The starting design was a helical minibinder of 65 residues, set against a biliverdin-producing heme oxygenase from Burkholderiales. Every structure and outcome described here was computed, not measured.

Target: MNELRDKTRTEHTRIESVLRLTQPMSVARYAGVMTGFHEFLRRWEPRLASTLPSRLHDWSARRKRSGFAADDLRHLHAPHAPQLAEAAERAVRSIPMGDTAAALGSMYVIEGSALGGQVIAPMLKAHLGLTPAGGASYFHGHGPATGAMWRDFREVITRELGHDEAAARTACHSARHTFSALCDVFEGLPA

Starting binder: SILRLFAALAEIKKGKDPELIKRIARLIVENMDLTPEEKKEFIEILEKYAPYYPEEFKEILKELR

This is the structural model for those sequences.
């Protein structure tokens, strides 16, 4: 866990710069961000599921987030974005996803973003008037359960990677590529 | 980082939703493995916004210091 955090710090900083989440954003920009997440996740989640061993399938299914993004886009009446869909397809294909360690390393990126969502969702309410049921369900996520779900993720990844240094390196490599893939998707958004 | 996001939210709220702010600050302390540098940054943020959240940040600051 500490290696994942330490080895991905630069990439985490880069995605914050690209998304500019600390600044007020228009409804139009927010819809673009949500389109990017939805196009990424709806391609990434099946890859994750097909790579994880069967003992983790129910566990990972309970953590799916693309449905939240899809619901949000319906509330926002977001227009079709074929260039963003194409960028998401290329980005997801670029992620190393060859074994359980790679899948869990990639998953670390998405699971870790859920903690930030607990800050972002109230900001969306303050700036845009959006509620979890009304366009901000992705960032709200599992709400009060977010801490417990993060701790559970940390326990599972620690158990699955064990003390295997090669598995840890594979997870870090995949995590770094996952951050870069997300940045690539979001760098294509209009200002 | 989550710390910069938290600071932005604390600024936006300006004391209006103190239980929310306290809950998120607690979430950060309990679920993030903050580095010494991040801990210093978080203390600075909590001290900056303490005039708006004097009771809510009291215990958290004691734990971090």
């Amino acid at each position: 866990m500490n290696e994942l955090r330490d080895k991905t710090r630069t990439e985490h900083t880069r995605i914050e710069s690209v998304l500019r989440l600390t600044q007020p954003m228009s409804v139009a920009r927010y819809a673009g961000v949500m389109t990017g997440f939805h196009e990424f996740l709806r391609r990434w989640e099946p890859r994750l599921a097909s790579t994880l061993p069967s003992r983790l399938h129910d566990w990972s299914a309970r953590r799916k987030r693309s449905g939240f993004a899809a619901d949000d886009l319906r509330h926002l009446h977001a227009p079709h974005a074929p260039q963003l869909a194409e960028a998401a397809e290329r980005a997801v294909r670029s992620i190393p996803m060859g074994d359980t360690a790679a899948a869990l390393g990639s998953m670390y990126v998405i699971e870790g973003s859920a903690l930030g969502g607990q800050v972002i969702a109230p900001m969306l309410k303050a700036h845009l008037g959006l509620t979890p049921a009304g366009g901000a369900s992705y960032f709200h996520g599992h709400g009060p359960a977010t801490g417990a779900m993060w701790r559970d993720f940390r326990e599972v990844i620690t158990r699955e990677l064990g003390h295997d240094e090669a598995a840890a390196r594979t997870a870090c490599h995949s995590a770094r590529h996952t951050f870069s893939a997300l940045c690539d998707v979001f760098e294509g958004l209009p200002a | 980082s989550i710390l910069r996001l938290f600071a932005a939210l604390a600024e936006i709220k300006k004391g209006k939703d103190p239980e929310l702010i306290k809950r998120i600050a607690r979430l950060i302390v309990e679920n993030m493995d903050l580095t010494p540098e991040e801990k210093k940054e978080f203390i600075e943020i909590l001290e900056k916004y303490a005039p708006y959240y004097p009771e809510e940040f009291k215990e958290i600051l004691k734990e971090l210091r």

The binder's first two helices lay across the target helix running through Leu115, Val119 and Met123, covering it with leucines and isoleucines. Polar contacts flanked this greasy patch. The binder's Ser1 hydrogen-bonded through its backbone to the target's Glu16, while its Asn31, Asp33 and Glu38 met the target's Trp150 and several arginines. Each new design was built on the incumbent, the best design up to that point.

## Design 1: Positions 5 and 23

The edits were leucine 5 to methionine and arginine 23 to tyrosine. The leucine, in helix 1, had rested on the target's Leu21, Thr22, Val119 and Ile120, while the arginine, in helix 2, only grazed its Gln118.

The pair was predicted to bind more readily, and this became the incumbent. Met5 kept all those neighbors but Leu21, and Tyr23 hydrogen-bonded to the target's Gln118. The new bond or methionine's flexibility may have helped.

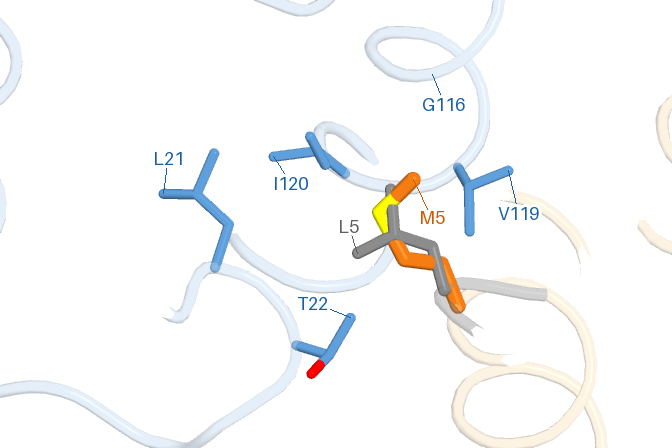
Leucine 5 to methionine beside the target's Thr22, Val119 and Ile120, with the old side chain gray, the new one orange and target residues blue. The close-ups each come from a single predicted structure, whose polar contacts are dashed; the description keeps to bonds found in a majority of the models.

## Design 2: Positions 4, 24 and 27

Next came arginine 4 to lysine, isoleucine 24 to phenylalanine and leucine 27 to valine. The arginine had no lasting contact, but the two helix 2 residues covered the target's Val119, Leu115 and Gln118.

The model expected binding to fall sharply and could not place the binder with confidence. Enlarging one central side chain while shrinking another may have spoiled the fit.

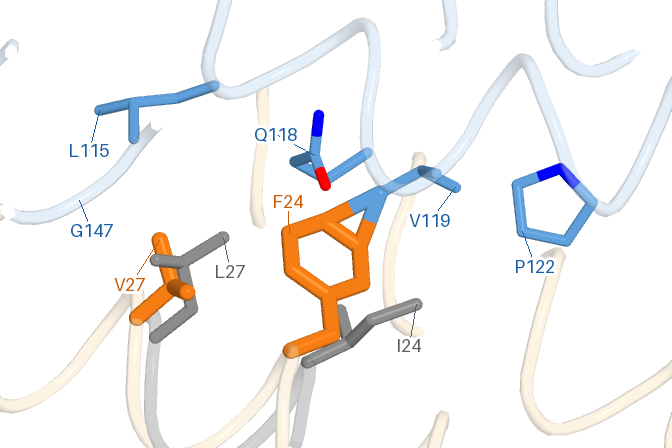
Isoleucine 24 to phenylalanine and leucine 27 to valine, near the target's Leu115, Gln118 and Val119.

## Design 3: Positions 6, 12 and 31

This design combined phenylalanine 6 to methionine, isoleucine 12 to leucine and asparagine 31 to leucine. The first had brushed the target's Val119 and the second leaned on its His127. The asparagine touched the target's Leu115 and hydrogen-bonded with Trp150 and Arg151.

The result was a much weaker predicted binder. Met6 stayed marginal and Leu12 added the target's Ala126. Leu31 kept the backbone bond to Trp150 but, lacking an amide, lost the bond to Arg151, a plausible cost. The binder's Leu27 also slipped off the target's Leu115.

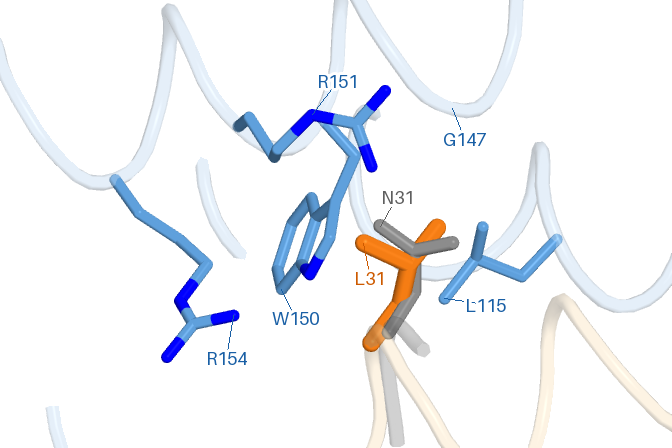
Asparagine 31 to leucine, with the target's Gly147, Trp150 and Arg151.

## Design 4: Positions 12 and 27

Isoleucine 12 to leucine was paired with leucine 27 to valine, changing the residues against the target's His127 and its Leu115 and Gln118, respectively.

This variant was expected to bind less tightly than the incumbent. Leu12 again reached the target's Ala126, but Val27 scarcely met Leu115, and the binder's Tyr23 lost its hydrogen bond. Valine was probably too short to bridge the gap.

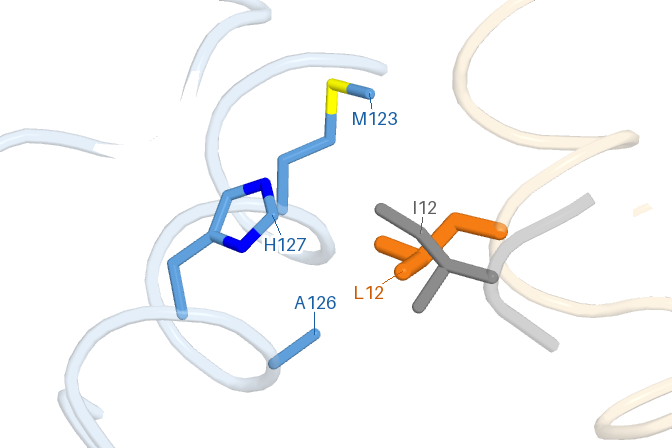
Isoleucine 12 to leucine, near the target's Met123, Ala126 and His127.

## Design 5: Positions 9, 24 and 38

The edits were leucine 9 to histidine, isoleucine 24 to leucine and glutamate 38 to tyrosine. Leu9 had sat on the target's Val119, Pro122 and Met123, Ile24 shared Val119, and Glu38, in helix 3, skimmed the target's Arg5 and Arg9.

Modelled binding weakened greatly. His9 hydrogen-bonded to the backbone of the target's Val119, Leu24 kept its contact, and Tyr38 found no partner. One hydrogen bond may not have repaid putting a polar ring on a hydrophobic patch, and losing an acid near arginines could have added to the cost.

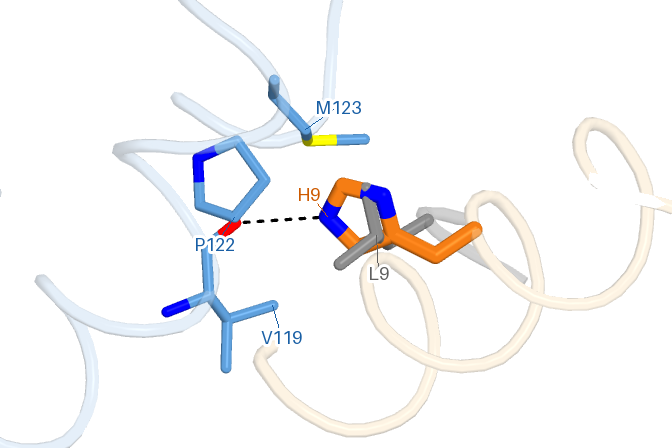
Leucine 9 to histidine, against the target's Val119, Pro122 and Met123.

## Design 6: Positions 1 and 34

Two loop residues changed: serine 1 to leucine and leucine 34 to histidine. The serine had made the backbone bond to the target's Glu16, and the leucine lay just within reach of its Arg5.

The design was predicted to associate far less readily. Yet Leu1 kept the bond and added packing against the target's His12 and Glu16, while His34 remained peripheral. The contacts did not explain the drop.

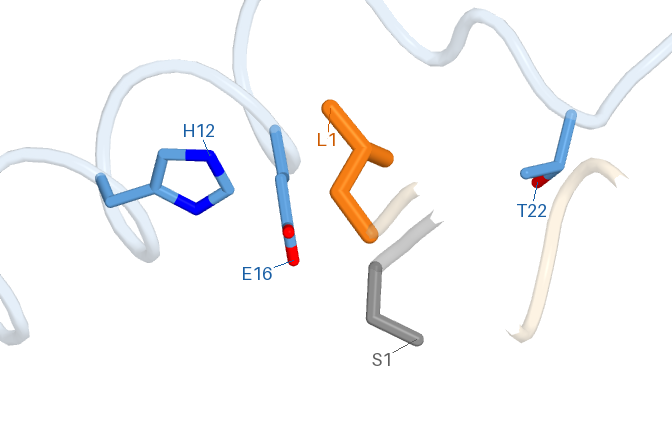
Serine 1 to leucine, beside the target's His12 and Glu16.

## Design 7: Positions 9 and 33

Leucine 9 to glutamate came with aspartate 33 to histidine. The leucine had covered the target's Val119, Pro122 and Met123. The aspartate, in the loop after helix 2, had a backbone bond to the target's Arg5 and a salt bridge with Arg154.

Expected binding fell steeply, and no reliable arrangement of the complex emerged. Burying a charge on the greasy patch and giving up a salt bridge were both plausible causes.

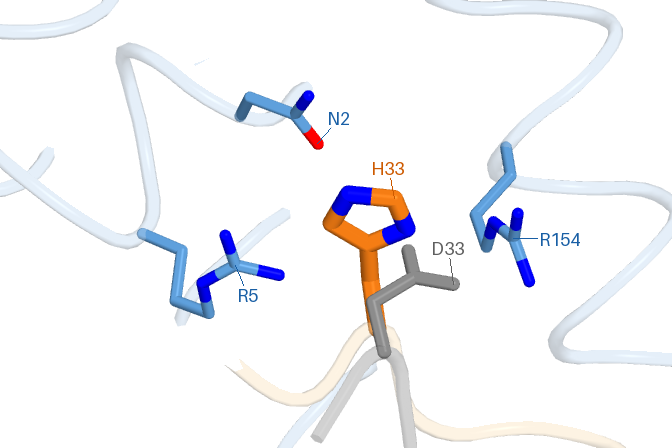
Aspartate 33 to histidine, near the target's Arg5 and Arg154.

## Design 8: Positions 2, 13 and 34

This design made three edits: isoleucine 2 to leucine, lysine 13 to tyrosine and leucine 34 to methionine. Ile2 had touched the target's Leu115, Gly116 and Val119. Lys13, in helix 1, had no steady partner, and Leu34 grazed the target's Arg5.

It came out a stronger predicted binder and became the incumbent. Tyr13 lay against the target's Pro122 and hydrogen-bonded to its backbone, the likeliest source of the gain, though no design tested it alone. Leu2 kept only Leu115, and Met34 stayed marginal. The binder's Met5 and Ile12 picked up the target's Gly116 and Met123, respectively.

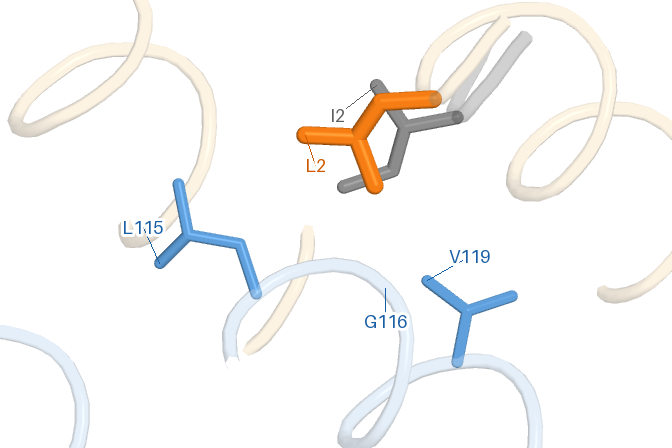
Isoleucine 2 to leucine, with the target's Leu115, Gly116 and Val119.

## Design 9: Positions 2 and 27

The edits were leucine 2 to tyrosine and leucine 27 to isoleucine. Both leucines had pressed on the target's Leu115, and Leu27 also on Gln118.

The variant was predicted to bind far less tightly. Tyr2 gained contacts, including a hydrogen bond to the backbone of the target's Gly112, but Ile27 only skimmed Leu115 and Gly147. The binder's Glu38 also lost the incumbent's salt bridge to the target's Arg5. As with valine, branching close to the backbone seemed to suit position 27 poorly, although the bulky tyrosine may have contributed.

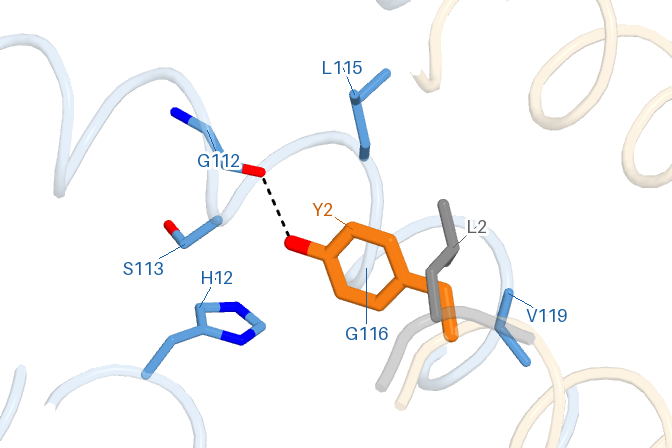
Leucine 2 to tyrosine, among the target's His12, Gly112, Leu115 and Gly116.

## Design 10: Positions 12, 22 and 50

Isoleucine 12 to valine joined lysine 22 to glycine and alanine 50 to leucine. Only the isoleucine had engaged the target, at Met123 and His127.

Modelled binding was essentially unchanged, so the incumbent stayed. Val12 kept the target's Met123 but not His127, and the other two positions still made no steady contact. Touching His127 appeared dispensable.

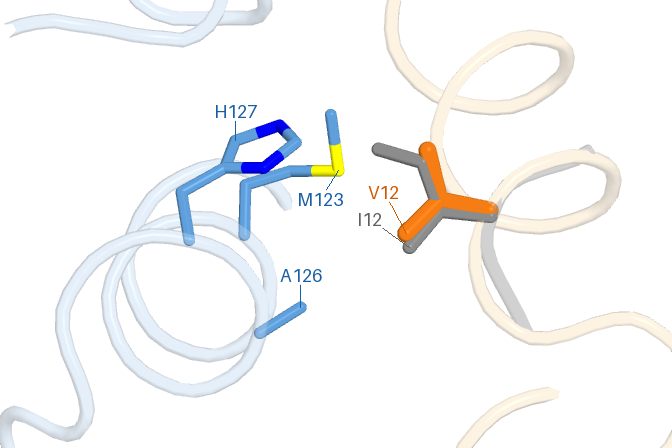
Isoleucine 12 to valine, near the target's Met123 and His127.

## Design 11: Positions 5 and 23

Here the edits were methionine 5 to tryptophan and tyrosine 23 to asparagine. Met5 had nestled among the target's Thr22, Gly116, Val119 and Ile120. Tyr23 by now hydrogen-bonded to the backbone of the target's Gly143.

The design was predicted to associate about as readily as the incumbent, which remained in place. Trp5 kept those neighbors and added the target's Glu16, while Asn23 lost contact. Either both positions were tolerant, or a gain offset a loss.

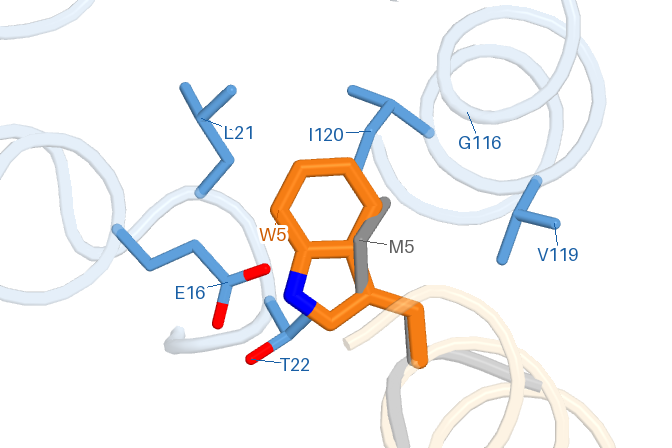
Methionine 5 to tryptophan, with the target's Glu16, Thr22, Val119 and Ile120.

## Design 12: Positions 9 and 13

Leucine 9 to methionine accompanied tyrosine 13 to valine. Both old residues had touched the target's Pro122, with the tyrosine bonding to its backbone and the leucine also covering Val119 and Met123.

The model expected binding to fall. Met9 preserved the leucine's contacts, whereas Val13 hardly reached the proline and had no hydroxyl to offer. That pointed toward the missing tyrosine, though the binder's Met5 and Ile24 also lost the target's Val119.

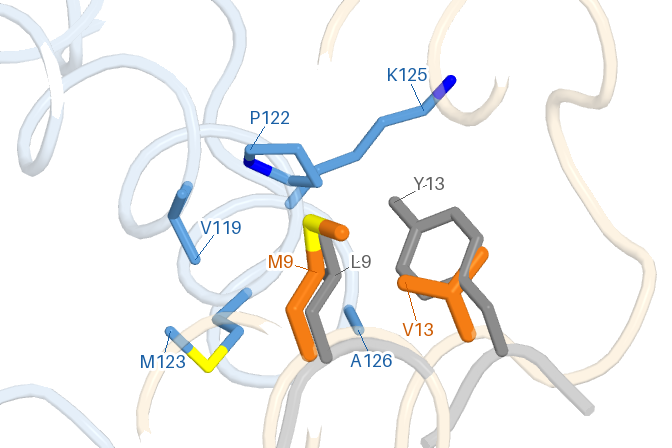
Leucine 9 to methionine and tyrosine 13 to valine, near the target's Val119, Pro122 and Met123.

## Design 13: Positions 1 and 23

The edits were serine 1 to asparagine and tyrosine 23 to tryptophan. The old residues had hydrogen-bonded to the target's Glu16 and Gly143, respectively.

Predicted strength roughly matched the incumbent's, and neither edit was kept. Asn1 retained the Glu16 bond, which ran through the binder's backbone. Trp23 traded its bond for packing on the target's Gln118 and Pro144, again suggesting a tolerant position.

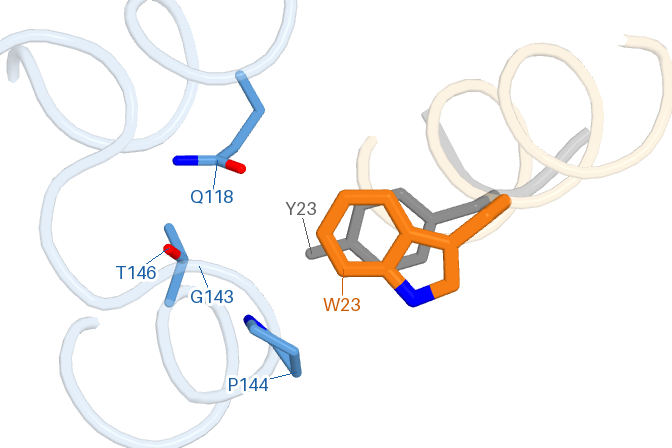
Tyrosine 23 to tryptophan, beside the target's Gln118, Gly143 and Pro144.

## Design 14: Positions 1 and 13

Serine 1 to methionine and tyrosine 13 to serine altered the residues bonded to the target's Glu16 and Pro122.

This variant was expected to bind less tightly. Met1 lay against the target's His12 and Glu16 without the backbone bond, and Ser13 was apparently too short to reach Pro122. A new salt bridge from the binder's Arg4 to the target's Glu16 did not compensate.

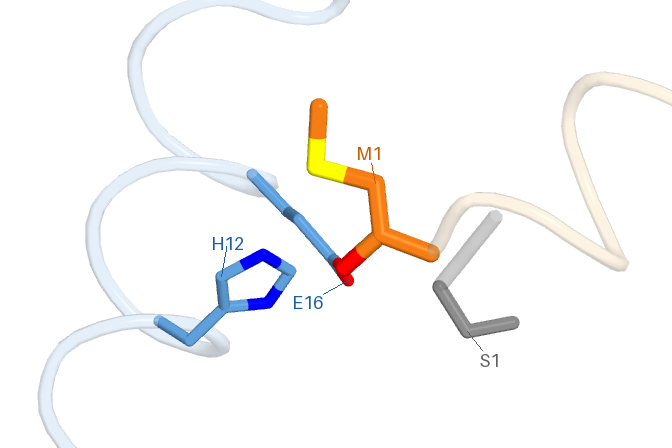
Serine 1 to methionine, with the target's His12 and Glu16.

## Design 15: Positions 13, 35 and 38

The edits were tyrosine 13 to tryptophan, threonine 35 to lysine and glutamate 38 to arginine. Tyr13 had held the target's Pro122. Thr35, in the loop, brushed the target's Arg5, and Glu38 formed a salt bridge with it.

Modelled binding weakened sharply. Trp13 still lay on the proline but made no hydrogen bond. Lys35 and Arg38 put positive charges beside the target's Arg5 and Arg9, and the binder's Asn31 and Asp33 lost their backbone bonds. Repulsion probably accounted for much of the loss.

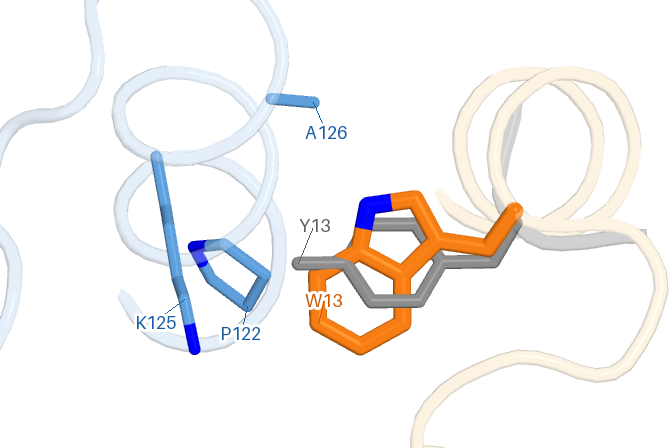
Tyrosine 13 to tryptophan, near the target's Pro122, Lys125 and Ala126.

## Design 16: Positions 31 and 33

Asparagine 31 to glutamine came with aspartate 33 to glutamine. The asparagine had bonded to the target's Trp150 and Arg151, and the aspartate to its Arg5 and Arg154.

Predicted association was about level, and the incumbent stayed. Both glutamines kept the backbone bonds and hydrogen-bonded to the target's Arg154. Neutral amides seemed able to stand in for the lost Arg151 bond and salt bridge.

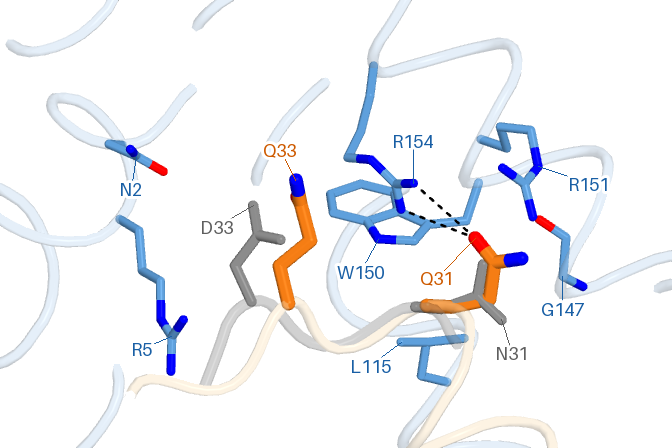
Asparagine 31 to glutamine and aspartate 33 to glutamine, among the target's Arg5, Trp150, Arg151 and Arg154.

## Design 17: Positions 2 and 8

The edits were leucine 2 to glutamate and alanine 8 to valine, both in helix 1. The leucine had rested on the target's Leu115, and the alanine grazed its Thr22 and Met123.

The model expected binding to hold, so the incumbent stayed. Glu2 still touched the target's Leu115, perhaps leaving its charge in solvent. Val8 packed against Thr22 and Met123, but the binder's Met5 and Ile12 each lost a contact, possibly cancelling any benefit.

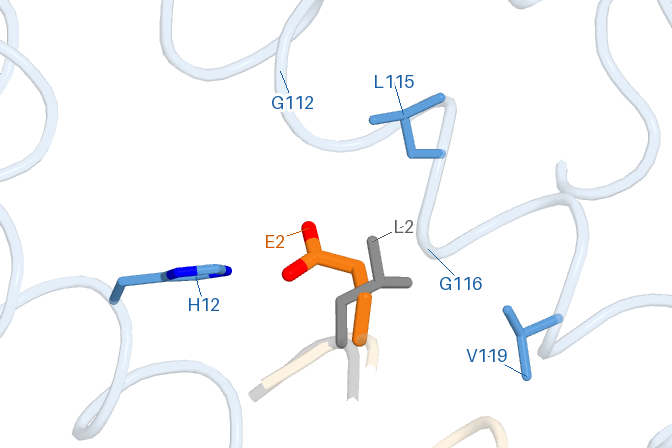
Leucine 2 to glutamate, near the target's His12, Leu115 and Gly116.

## What the target wanted

Design 8 was the best overall, with a confidently modelled interface and far stronger predicted binding than the start. It carried Leu2, Met5, Tyr13, Tyr23 and Met34.

Final binder: SLLRMFAALAEIYKGKDPELIKYIARLIVENMDMTPEEKKEFIEILEKYAPYYPEEFKEILKELR

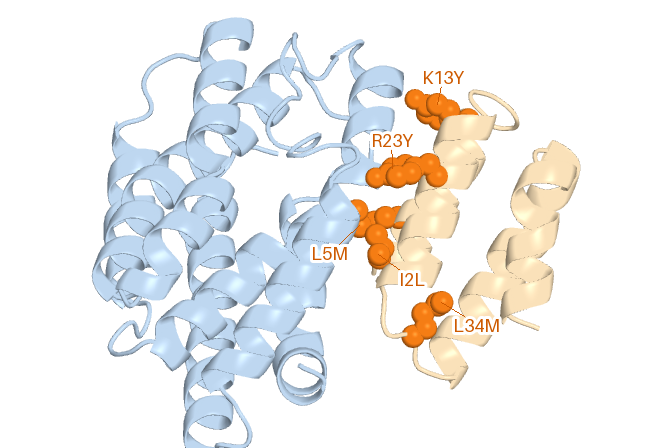
The final complex, with the target pale blue, the binder pale orange and side chains that differ from the start as orange spheres.

Edits always came in groups, so preferences at single positions remained inferences. The predictions favored a hydrophobic face over the target's Leu115, Val119 and Met123, built on the binder's Met5, Leu9 and Leu27, with Ile12 and Ile24 alongside. They also favored tyrosine at binder position 13, whose ring and hydroxyl could meet the target's Pro122 and its backbone together.

Toward the target's arginines, the predictions favored an amide at binder position 31, aspartate or glutamine at 33 and glutamate at 38. Position 1 fared best with a small polar residue, while position 23 accepted varied side chains.

The choices to avoid, by these predictions, were polar or charged residues at binder position 9, valine or isoleucine at 27, short side chains at 13, and positive charges at 35 and 38, facing the target's Arg5 and Arg9.